# Minibinder variants against a DUF4873 domain-containing protein

The target is a DUF4873 domain-containing protein from Micromonosporaceae.

Target sequence: MTAYSGPATLVLPDGTEHQVILAARIEPGGAIRRWSGLCDADGQTLWDALNAATPAVLRLQDGREGRALFQADGSFSGSGPAPFE

Starting binder, 70 residues: GKYLFAEFIEEEDENGEYILYKIKFFKEEDGKLTKTGEEEFEFDANDPIARKIFKRMVKRSEENLKKLLQ

Co-folded model of the target and the binder:
Amino acid sequence: MTAYSGPATLVLPDGTEHQVILAARIEPGGAIRRWSGLCDADGQTLWDALNAATPAVLRLQDGREGRALFQADGSFSGSGPAPFE
Amino acid sequence: GKYLFAEFIEEEDENGEYILYKIKFFKEEDGKLTKTGEEEFEFDANDPIARKIFKRMVKRSEENLKKLLQ
């Protein structure tokens, strides 16, 4: 699987959990498999994720987790292995 | 003041199998917009969730731009 689209839990570094919808994919063409995507969440939640200065956790419905760095607009890049690979 | 703003572009590939979402980032200083970065995301054209998320991001960015231009 090279993509995931659906609900997830965004866990911020302060331990708070937020229900989100995301679409993520493995980036094509690289020797190292990077992942990134788009996240639909409340604007304050995205702002808090950006300002935490550490990666947030995206937890999929099946419990698999990945770490990601967020932009305020909801785009994100994976920090480590993709949780849907 | 300084303000972060994004421009969103949606393009289908030649075969209609994928949609390329482009996000261009800008900052505003003293009435000038300067591009600060760009990201691209390629999703299956039949993925309705990615499309929905992208449309909401575009709407939010347009609202922020209106505030900037006032």
């Amino acid at each position: 699987m090279t993509a995931y689209s659906g609900p997830a839990t965004l866990v911020l570094p302060d331990g708070t959990e937020h229900q989100v919808i995301l679409a993520a994919r493995i980036e094509p063409g690289g020797a190292i498999r990077r992942w990134s995507g788009l996240c639909d969440a409340d604007g304050q939640t995205l702002w808090d994720a950006l300002n935490a200065a550490t990666p947030a956790v995206l937890r999929l419905q099946d419990g698999r987790e990945g770490r990601a760095l967020f932009q305020a607009d909801g785009s994100f890049s994976g920090s480590g292995p993709a949780p849907f690979e | 003041g300084k303000y972060l703003f994004a421009e969103f572009i949606e393009e289908e590939d030649e075969n209609g199998e994928y949609i390329l979402y482009k996000i261009k980032f800008f900052k505003e200083e003293d009435g000038k917009l300067t591009k600060t970065g760009e990201e691209e995301f390629e999703f299956d054209a039949n993925d309705p969730i990615a499309r929905k998320i992208f449309k909401r991001m575009v709407k939010r960015s347009e609202e922020n731009l209106k505030k900037l231009l006032q």

Every structure and every binding outcome on this page was computed by structure prediction; none was measured.

## Glu40Ile

Shown here is the starting binder carrying Glu40Ile, which was predicted to match the incumbent in binding the target. Residue 40 sits on the binder's third strand, where its backbone hydrogen-bonded to the target's Arg25. Ile40 kept that bond. Because the backbone makes it, the change from an acidic to a nonpolar side chain probably mattered little. The incumbent stayed as it was.

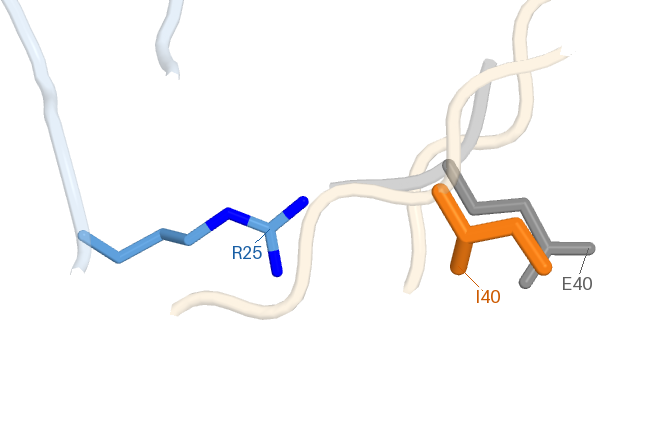
Glu40Ile beside the target's Arg25, with the old side chain in gray, the new one in orange and the target residue in blue. The close-ups each come from a single predicted structure, whose polar contacts are dashed; some don't hold up in repeat predictions, and the text doesn't count them.

## Ala6Ser/Glu39Gln

If Ala6Ser/Glu39Gln went ahead, the incumbent was expected to be outperformed as a binder of the target. On the first strand, Ser6 brushed the target's Asp73 just as Ala6 had. On the third, Glu39 had no lasting contact, while Gln39 lightly touched the target's Ser75 and Ser77. Elsewhere, the binder's Phe8 gained packing against Asp73 and its Phe41 lost contact with the target's Arg25. A neutral amide may suit the two serines better than a charged acid, but the mutations came together and neither can be credited alone. Both were carried forward.

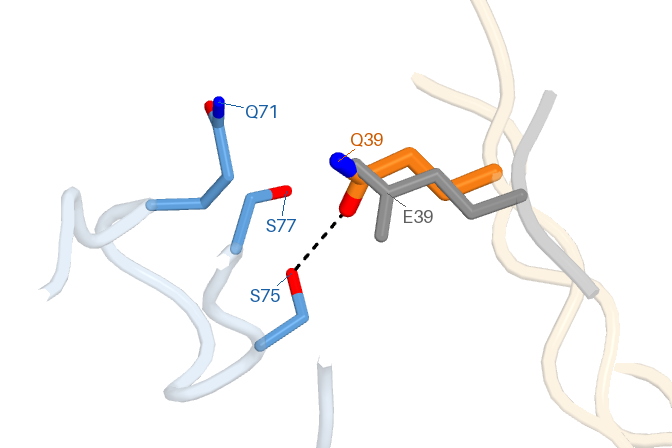
Glu39Gln near the target's Gln71, Ser75 and Ser77.

## Phe25Leu/Gln39Leu

The complex between the target and the Phe25Leu/Gln39Leu variant was predicted to bind less tightly than the incumbent. Phe25, on the binder's second strand, had packed on the target's Gln71; Leu25 only grazed Asp73 and Ser75. Leu39 kept a light touch on Ser75 but lost the one on Ser77. Leucine has neither an aromatic ring nor an amide, which may explain the weaker contacts, though the two effects can't be separated. The incumbent was kept.

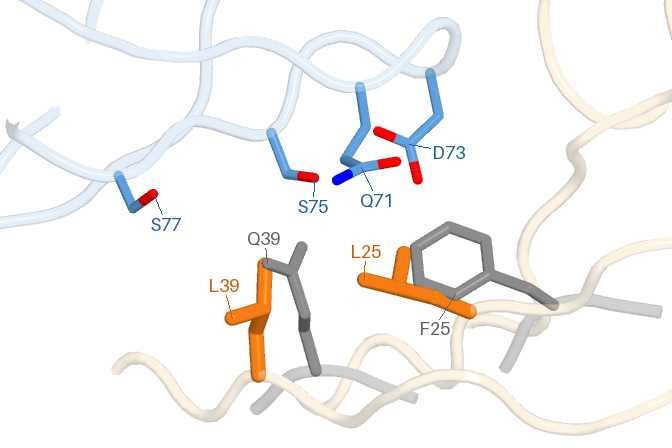
Phe25Leu and Gln39Leu near the target's Gln71, Asp73, Ser75 and Ser77.

## Tyr21Phe

The predicted binding call for Tyr21Phe against the target was no change. Tyr21, on the second strand, packed on the target's Leu38, and Phe21 did the same. The binder's Phe41 also picked up contact with the target's Arg25. The shared aromatic ring, rather than the hydroxyl, seems to be what this spot used. The incumbent still carried Tyr21 afterwards.

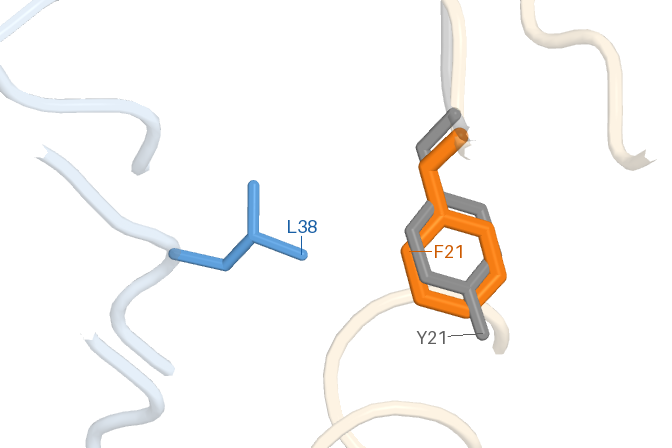
Tyr21Phe against the target's Leu38.

## Phe25Lys/Ile49Asn

Phe25Lys/Ile49Asn on the target: a probable wash, by prediction. Lys25 still packed on the target's Gln71 and added a salt bridge with Asp73 and a hydrogen bond to Ser75. At the start of the helix, Ile49 had packed on the target's Ser5; Asn49 hydrogen-bonded to it instead and touched Ile21. Meanwhile the binder's Phe8 lost Asp73 and its Ile53 lost Ala23. The new polar contacts may have been offset by the lost packing. Neither mutation was adopted.

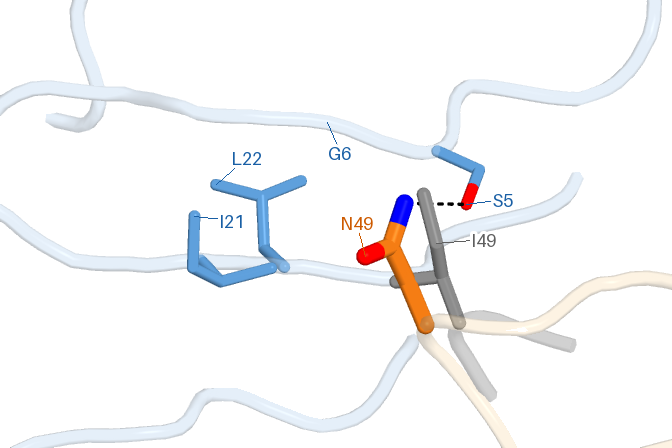
Ile49Asn near the target's Ser5, Gly6, Ile21 and Leu22.

## Glu42Val

Shown here is the binder carrying Glu42Val, which was predicted to outperform the incumbent in binding the target. Residue 42 lies on the third strand, at the edge of the contact area. Glu42 only skimmed the target's Arg25, and so did Val42. The contacts don't explain the gain; removing an acid near an arginine would, if anything, be expected to cost some attraction. Val42 joined the incumbent.

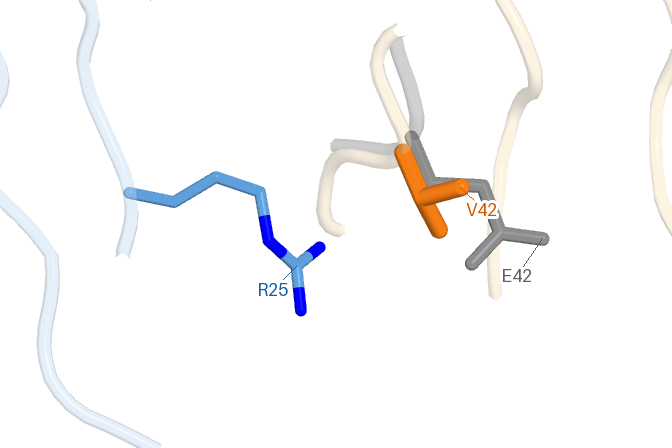
Glu42Val near the target's Arg25.

## Phe25Arg/Thr36Ile

If Phe25Arg/Thr36Ile went ahead, the incumbent was expected to be matched as a binder of the target. Arg25 kept the packing on the target's Gln71 and gained a salt bridge with Asp73 and a hydrogen bond to Ser75, as a basic side chain plausibly would beside an acid. Residue 36, on the third strand, had no lasting target contact either before or after. The added polar contacts may only have balanced the loss of the aromatic ring. The incumbent was unchanged.

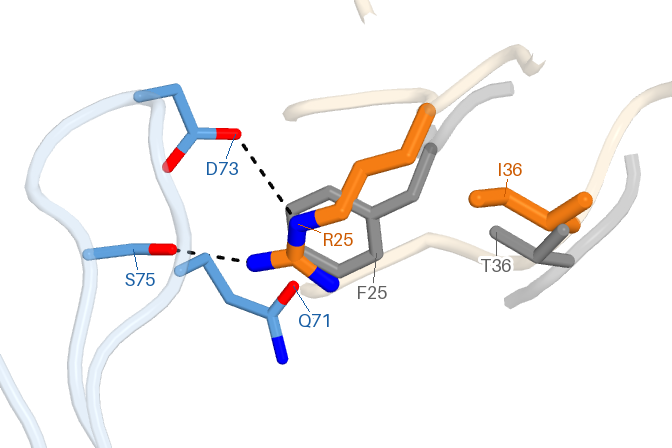
Phe25Arg/Thr36Ile, with the target's Gln71, Asp73 and Ser75.

## Met57Leu

The complex between the target and the Met57Leu variant was predicted to bind far less tightly than the incumbent. Met57, on the helix, packed on the target's Leu38, Asp73, Gly74 and Ser75. Leu57 held all of these except Ser75. Leucine's shorter reach may account for that loss, but one missing contact hardly explains so large a drop. Met57 stayed.

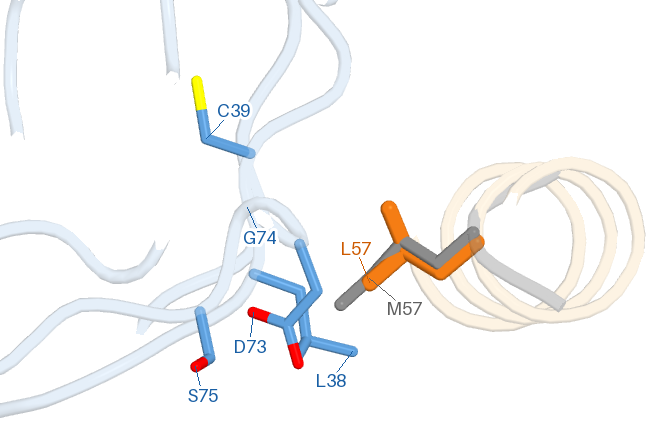
Met57Leu near the target's Leu38, Cys39, Asp73, Gly74 and Ser75.

## Ile53Tyr/Arg60Lys

The predicted binding call for Ile53Tyr/Arg60Lys against the target was a large loss. Both residues are on the helix. Ile53 had packed on the target's Ile21, Leu22, Ala23, Leu38, Cys39 and Asp40, while Arg60 formed a salt bridge with Asp40 and a hydrogen bond to the backbone of Ala41. The prediction didn't settle on a reliable placement for the variant, so it offers no new contacts to compare. Tyrosine's bulk and polar hydroxyl may suit this largely nonpolar patch poorly, but the part played by Lys60 is unknown. The incumbent stood.

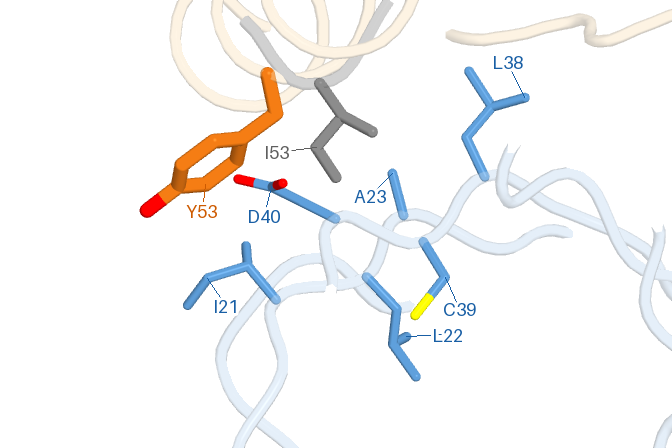
Ile53Tyr laid onto the earlier design's pose, near the target's Ile21, Leu22, Ala23, Leu38, Cys39 and Asp40.

## Ile53Val/Met57Leu

Ile53Val/Met57Leu on the target: a probable impairment, and a large one by prediction. Val53, the smaller side chain, lost the target's Leu22 and Ala23 but kept Ile21, Leu38, Cys39 and Asp40. Leu57 kept Leu38 and Gly74 but lost Asp73 and Ser75. The binder's Gln39 also lost its hydrogen bond to Ser77, while its Ile49 gained Gly6. Less nonpolar surface on the helix may have contributed. The result agrees with Met57Leu alone and leaves the effect of Val53 open. Neither mutation was kept.

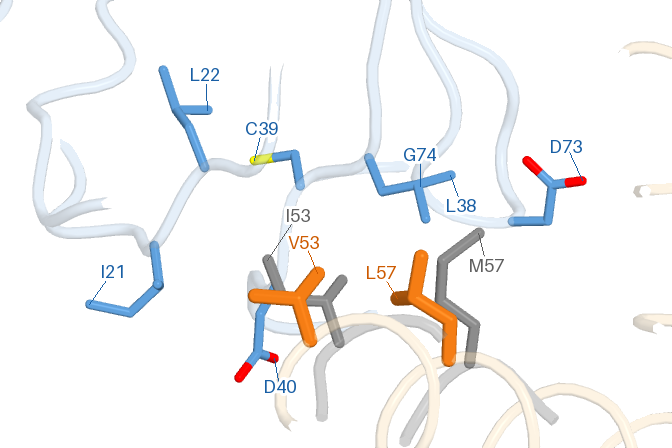
Ile53Val and Met57Leu near the target's Ile21, Leu22, Leu38, Cys39, Asp40, Asp73 and Gly74.

## Ser6Met/Phe25His

Shown here is the binder carrying Ser6Met/Phe25His, which was predicted to underperform the incumbent in binding the target. Ser6 had both hydrogen-bonded to and packed on the target's Asp73; Met6 only packed. His25 gave up packing on Gln71 for a hydrogen bond to Asp73. The binder's Phe8 lost Asp73, and its Gln39 exchanged a hydrogen bond to Ser77 for one to Ser75. Methionine is a poor substitute for serine's polar contact with an acid, which may be part of the cause. The incumbent kept Ser6 and Phe25.

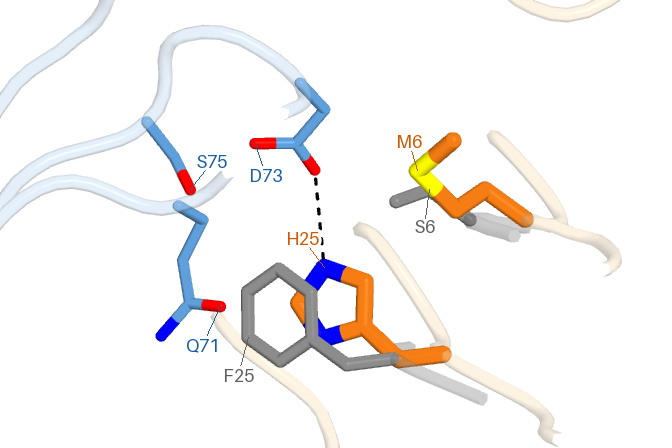
Ser6Met and Phe25His near the target's Gln71, Asp73 and Ser75.

## Phe41His/Ile53Val

If Phe41His/Ile53Val went ahead, the incumbent was expected to be matched as a binder of the target. Phe41, on the third strand, had packed on the target's Ser36, Gly37, Leu38 and Ser75. His41 lost Ser75 but added a hydrogen bond to Ser36. Val53 again gave up Leu22 and Ala23. The binder's Tyr21 gained Leu38 and its Phe25 gained Ser75, while Met57 lost Ser75. Histidine is both aromatic and polar, so it may have replaced part of what phenylalanine did. Neither mutation was carried forward.

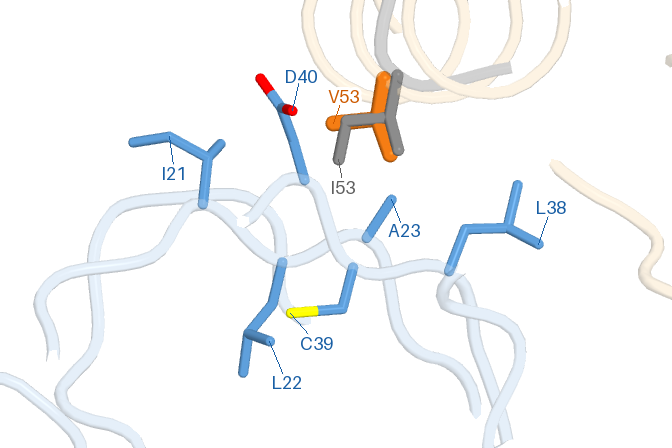
Ile53Val near the target's Ile21, Leu22, Ala23, Leu38, Cys39 and Asp40.

## Phe25Arg

The complex between the target and the Phe25Arg variant was predicted to bind as tightly as the incumbent. On its own, Arg25 made the same contacts as it had beside Ile36: packing on the target's Gln71, a salt bridge with Asp73 and a hydrogen bond to Ser75. The gain in charge pairing again seems to have been balanced by the loss of the aromatic ring. Phe25 remained in the incumbent.

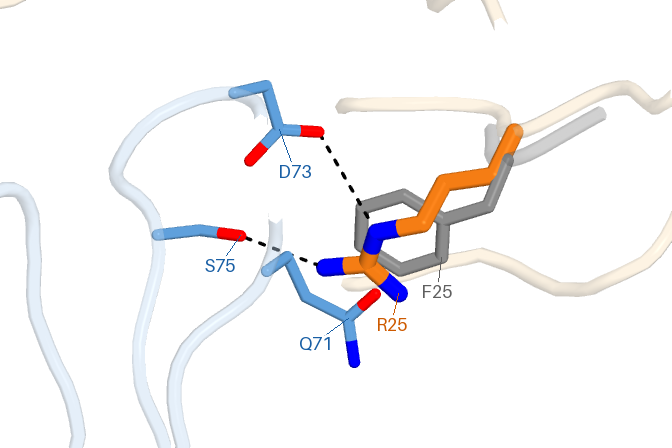
Phe25Arg near the target's Gln71, Asp73 and Ser75.

## Phe25Arg/Ile53Val

The predicted binding call for Phe25Arg/Ile53Val against the target was a gain. Arg25 made its familiar contacts with the target's Gln71, Asp73 and Ser75. Val53 held Ile21, Leu38, Cys39 and Asp40 without Leu22 or Ala23, and the binder's Met57 let go of Asp73 and Ser75. Arg25 alone had brought no gain, and Val53 was never tried alone, so the improvement belongs to the pair. The contacts, several of them lost, don't explain it. Both mutations were carried forward.

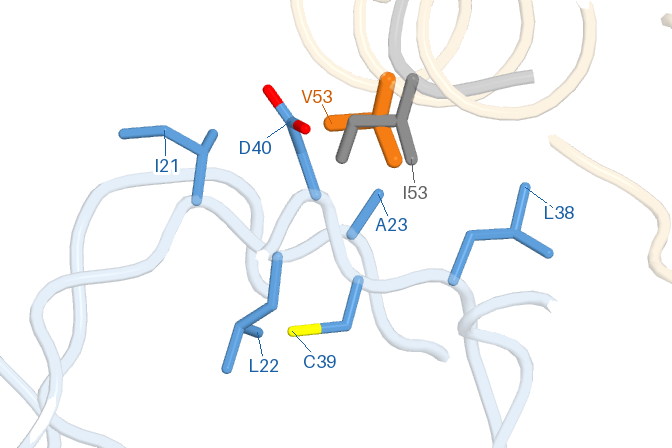
Ile53Val near the target's Ile21, Leu22, Ala23, Leu38, Cys39 and Asp40.

## Glu63Lys

Glu63Lys on the target: a probable wash, by prediction. Residue 63 is on the helix, and neither Glu63 nor Lys63 made a lasting contact with the target. Even a full charge reversal probably counts for little at that remove. Glu63 stayed.

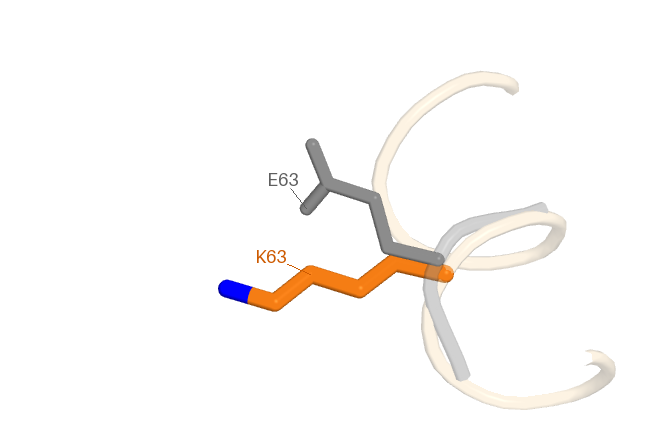
Glu63Lys on the binder's helix, with no target residue close enough to be drawn.

## Tyr21Leu/Arg25Lys

Shown here is the binder carrying Tyr21Leu/Arg25Lys, which was predicted to fall far short of the incumbent in binding the target. Lys25 kept the salt bridge with the target's Asp73, the hydrogen bond to Ser75 and the packing on Gln71, and added a hydrogen bond to Gln71. Leu21, by contrast, only grazed Leu38, where Tyr21 had packed. The binder's Gln39 also lost its hydrogen bond to Ser77. The missing aromatic ring at position 21 is the likelier cause, though the pair was not separated. The incumbent held.

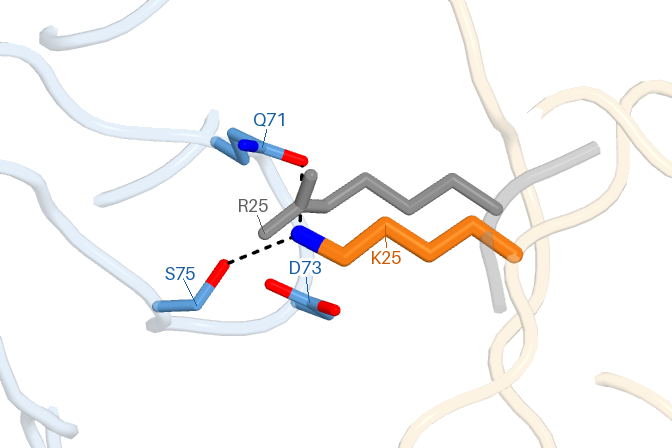
Arg25Lys near the target's Gln71, Asp73 and Ser75.

## Lys2Pro/Met57Leu

If Lys2Pro/Met57Leu went ahead, the incumbent was expected to be matched as a binder of the target. Residue 2, on the first strand, had no lasting target contact in either form. In this incumbent Met57 packed only on the target's Leu38 and Gly74, and Leu57 kept both. The binder's Gln39 gained a hydrogen bond to the backbone of Phe76, while its Phe43 lost Leu38. With the same partners held, one nonpolar side chain may simply have stood in for the other. Neither mutation was adopted.

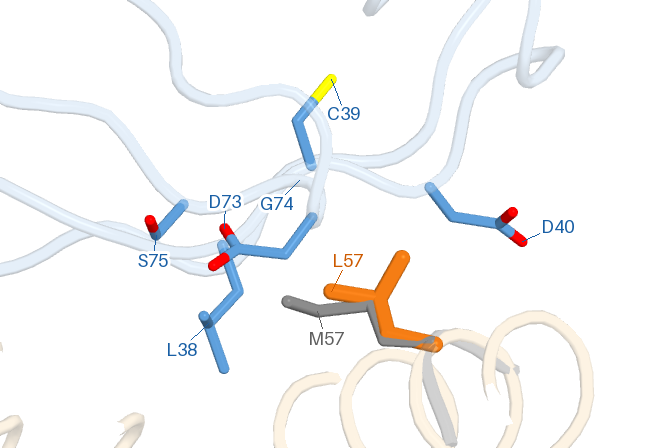
Met57Leu near the target's Leu38, Cys39, Asp40, Asp73, Gly74 and Ser75.

## Phe41Met/Val53Leu

The complex between the target and the Phe41Met/Val53Leu variant was predicted to bind less tightly than the incumbent. Met41 kept the target's Ser36, Gly37, Leu38 and Ser75 but lost Arg25. Leu53 regained Leu22 and Ala23 and lost Cys39. The binder's Arg60 also lost its salt bridge with Asp40, and that broken charge pair may have contributed. Phe41 and Val53 stayed.

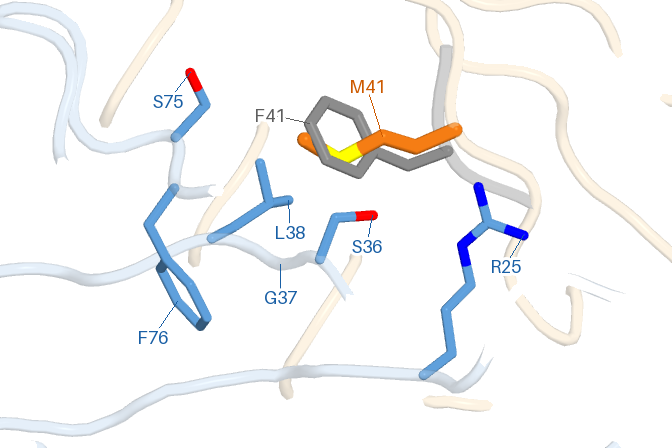
Phe41Met near the target's Arg25, Ser36, Gly37, Leu38, Ser75 and Phe76.

## Arg56Ser

The predicted binding call for Arg56Ser against the target was no change. Arg56, on the helix, packed on the target's Asp40 and formed a salt bridge with it. Ser56 kept the packing and replaced the salt bridge with a hydrogen bond. The binder's Arg60 also paired with Asp40 in the incumbent, which may have cushioned the loss. Arg56 was retained.

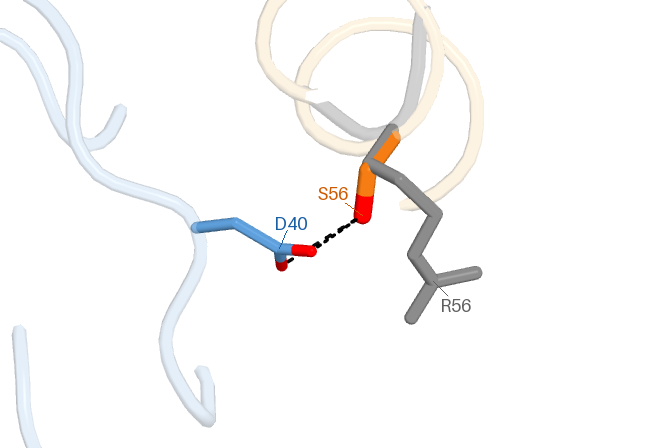
Arg56Ser near the target's Asp40.

## The overall best design

The best design was the incumbent carrying Ser6, Arg25, Gln39, Val42 and Val53. It was predicted to bind far better than the starting binder.

Final binder: GKYLFSEFIEEEDENGEYILYKIKRFKEEDGKLTKTGEQEFVFDANDPIARKVFKRMVKRSEENLKKLLQ

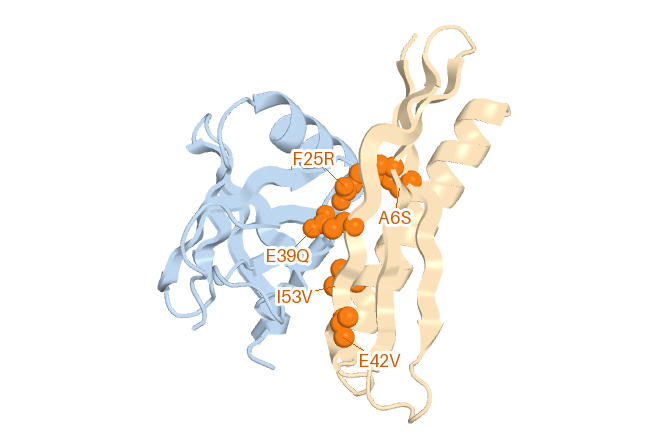
The whole final complex, with the target in pale blue, the binder in pale orange and the side chains that differ from the start shown as orange spheres.

## What this target wants from a binder

The predictions favored a nonpolar helix face against the target's Ile21, Leu38 and Cys39. Position 53 carried much of it: valine appeared in the best design, while tyrosine and leucine appeared only in losing pairs. At position 57, methionine was the safer choice. Leucine came with large losses in two variants but was tolerated in the later background, so its cost depended on context.

On the strands, position 21 called for an aromatic side chain against Leu38. Phenylalanine served as well as tyrosine, and leucine featured in a heavy loss. Phenylalanine suited position 41; histidine was tolerated alongside Val53, and methionine was part of a losing pair.

The target's Asp73, with Gln71 and Ser75 nearby, favored a long basic side chain at position 25. Arginine merely matched phenylalanine until it was paired with Val53. Leucine and histidine there appeared in losing pairs. Small or neutral polar residues, Ser6 and Gln39, fitted the same region. Asp40 was met by Arg56 and Arg60, although Arg56 proved replaceable.

Val42 was favored over Glu42 for reasons the contacts don't show. Positions 2, 36 and 63, which lacked lasting target contacts, offered no visible gain. The main things to avoid, by these predictions, are bulk at position 53 and the loss of the aromatic ring at position 21, with the caution that both lessons rest on paired mutations.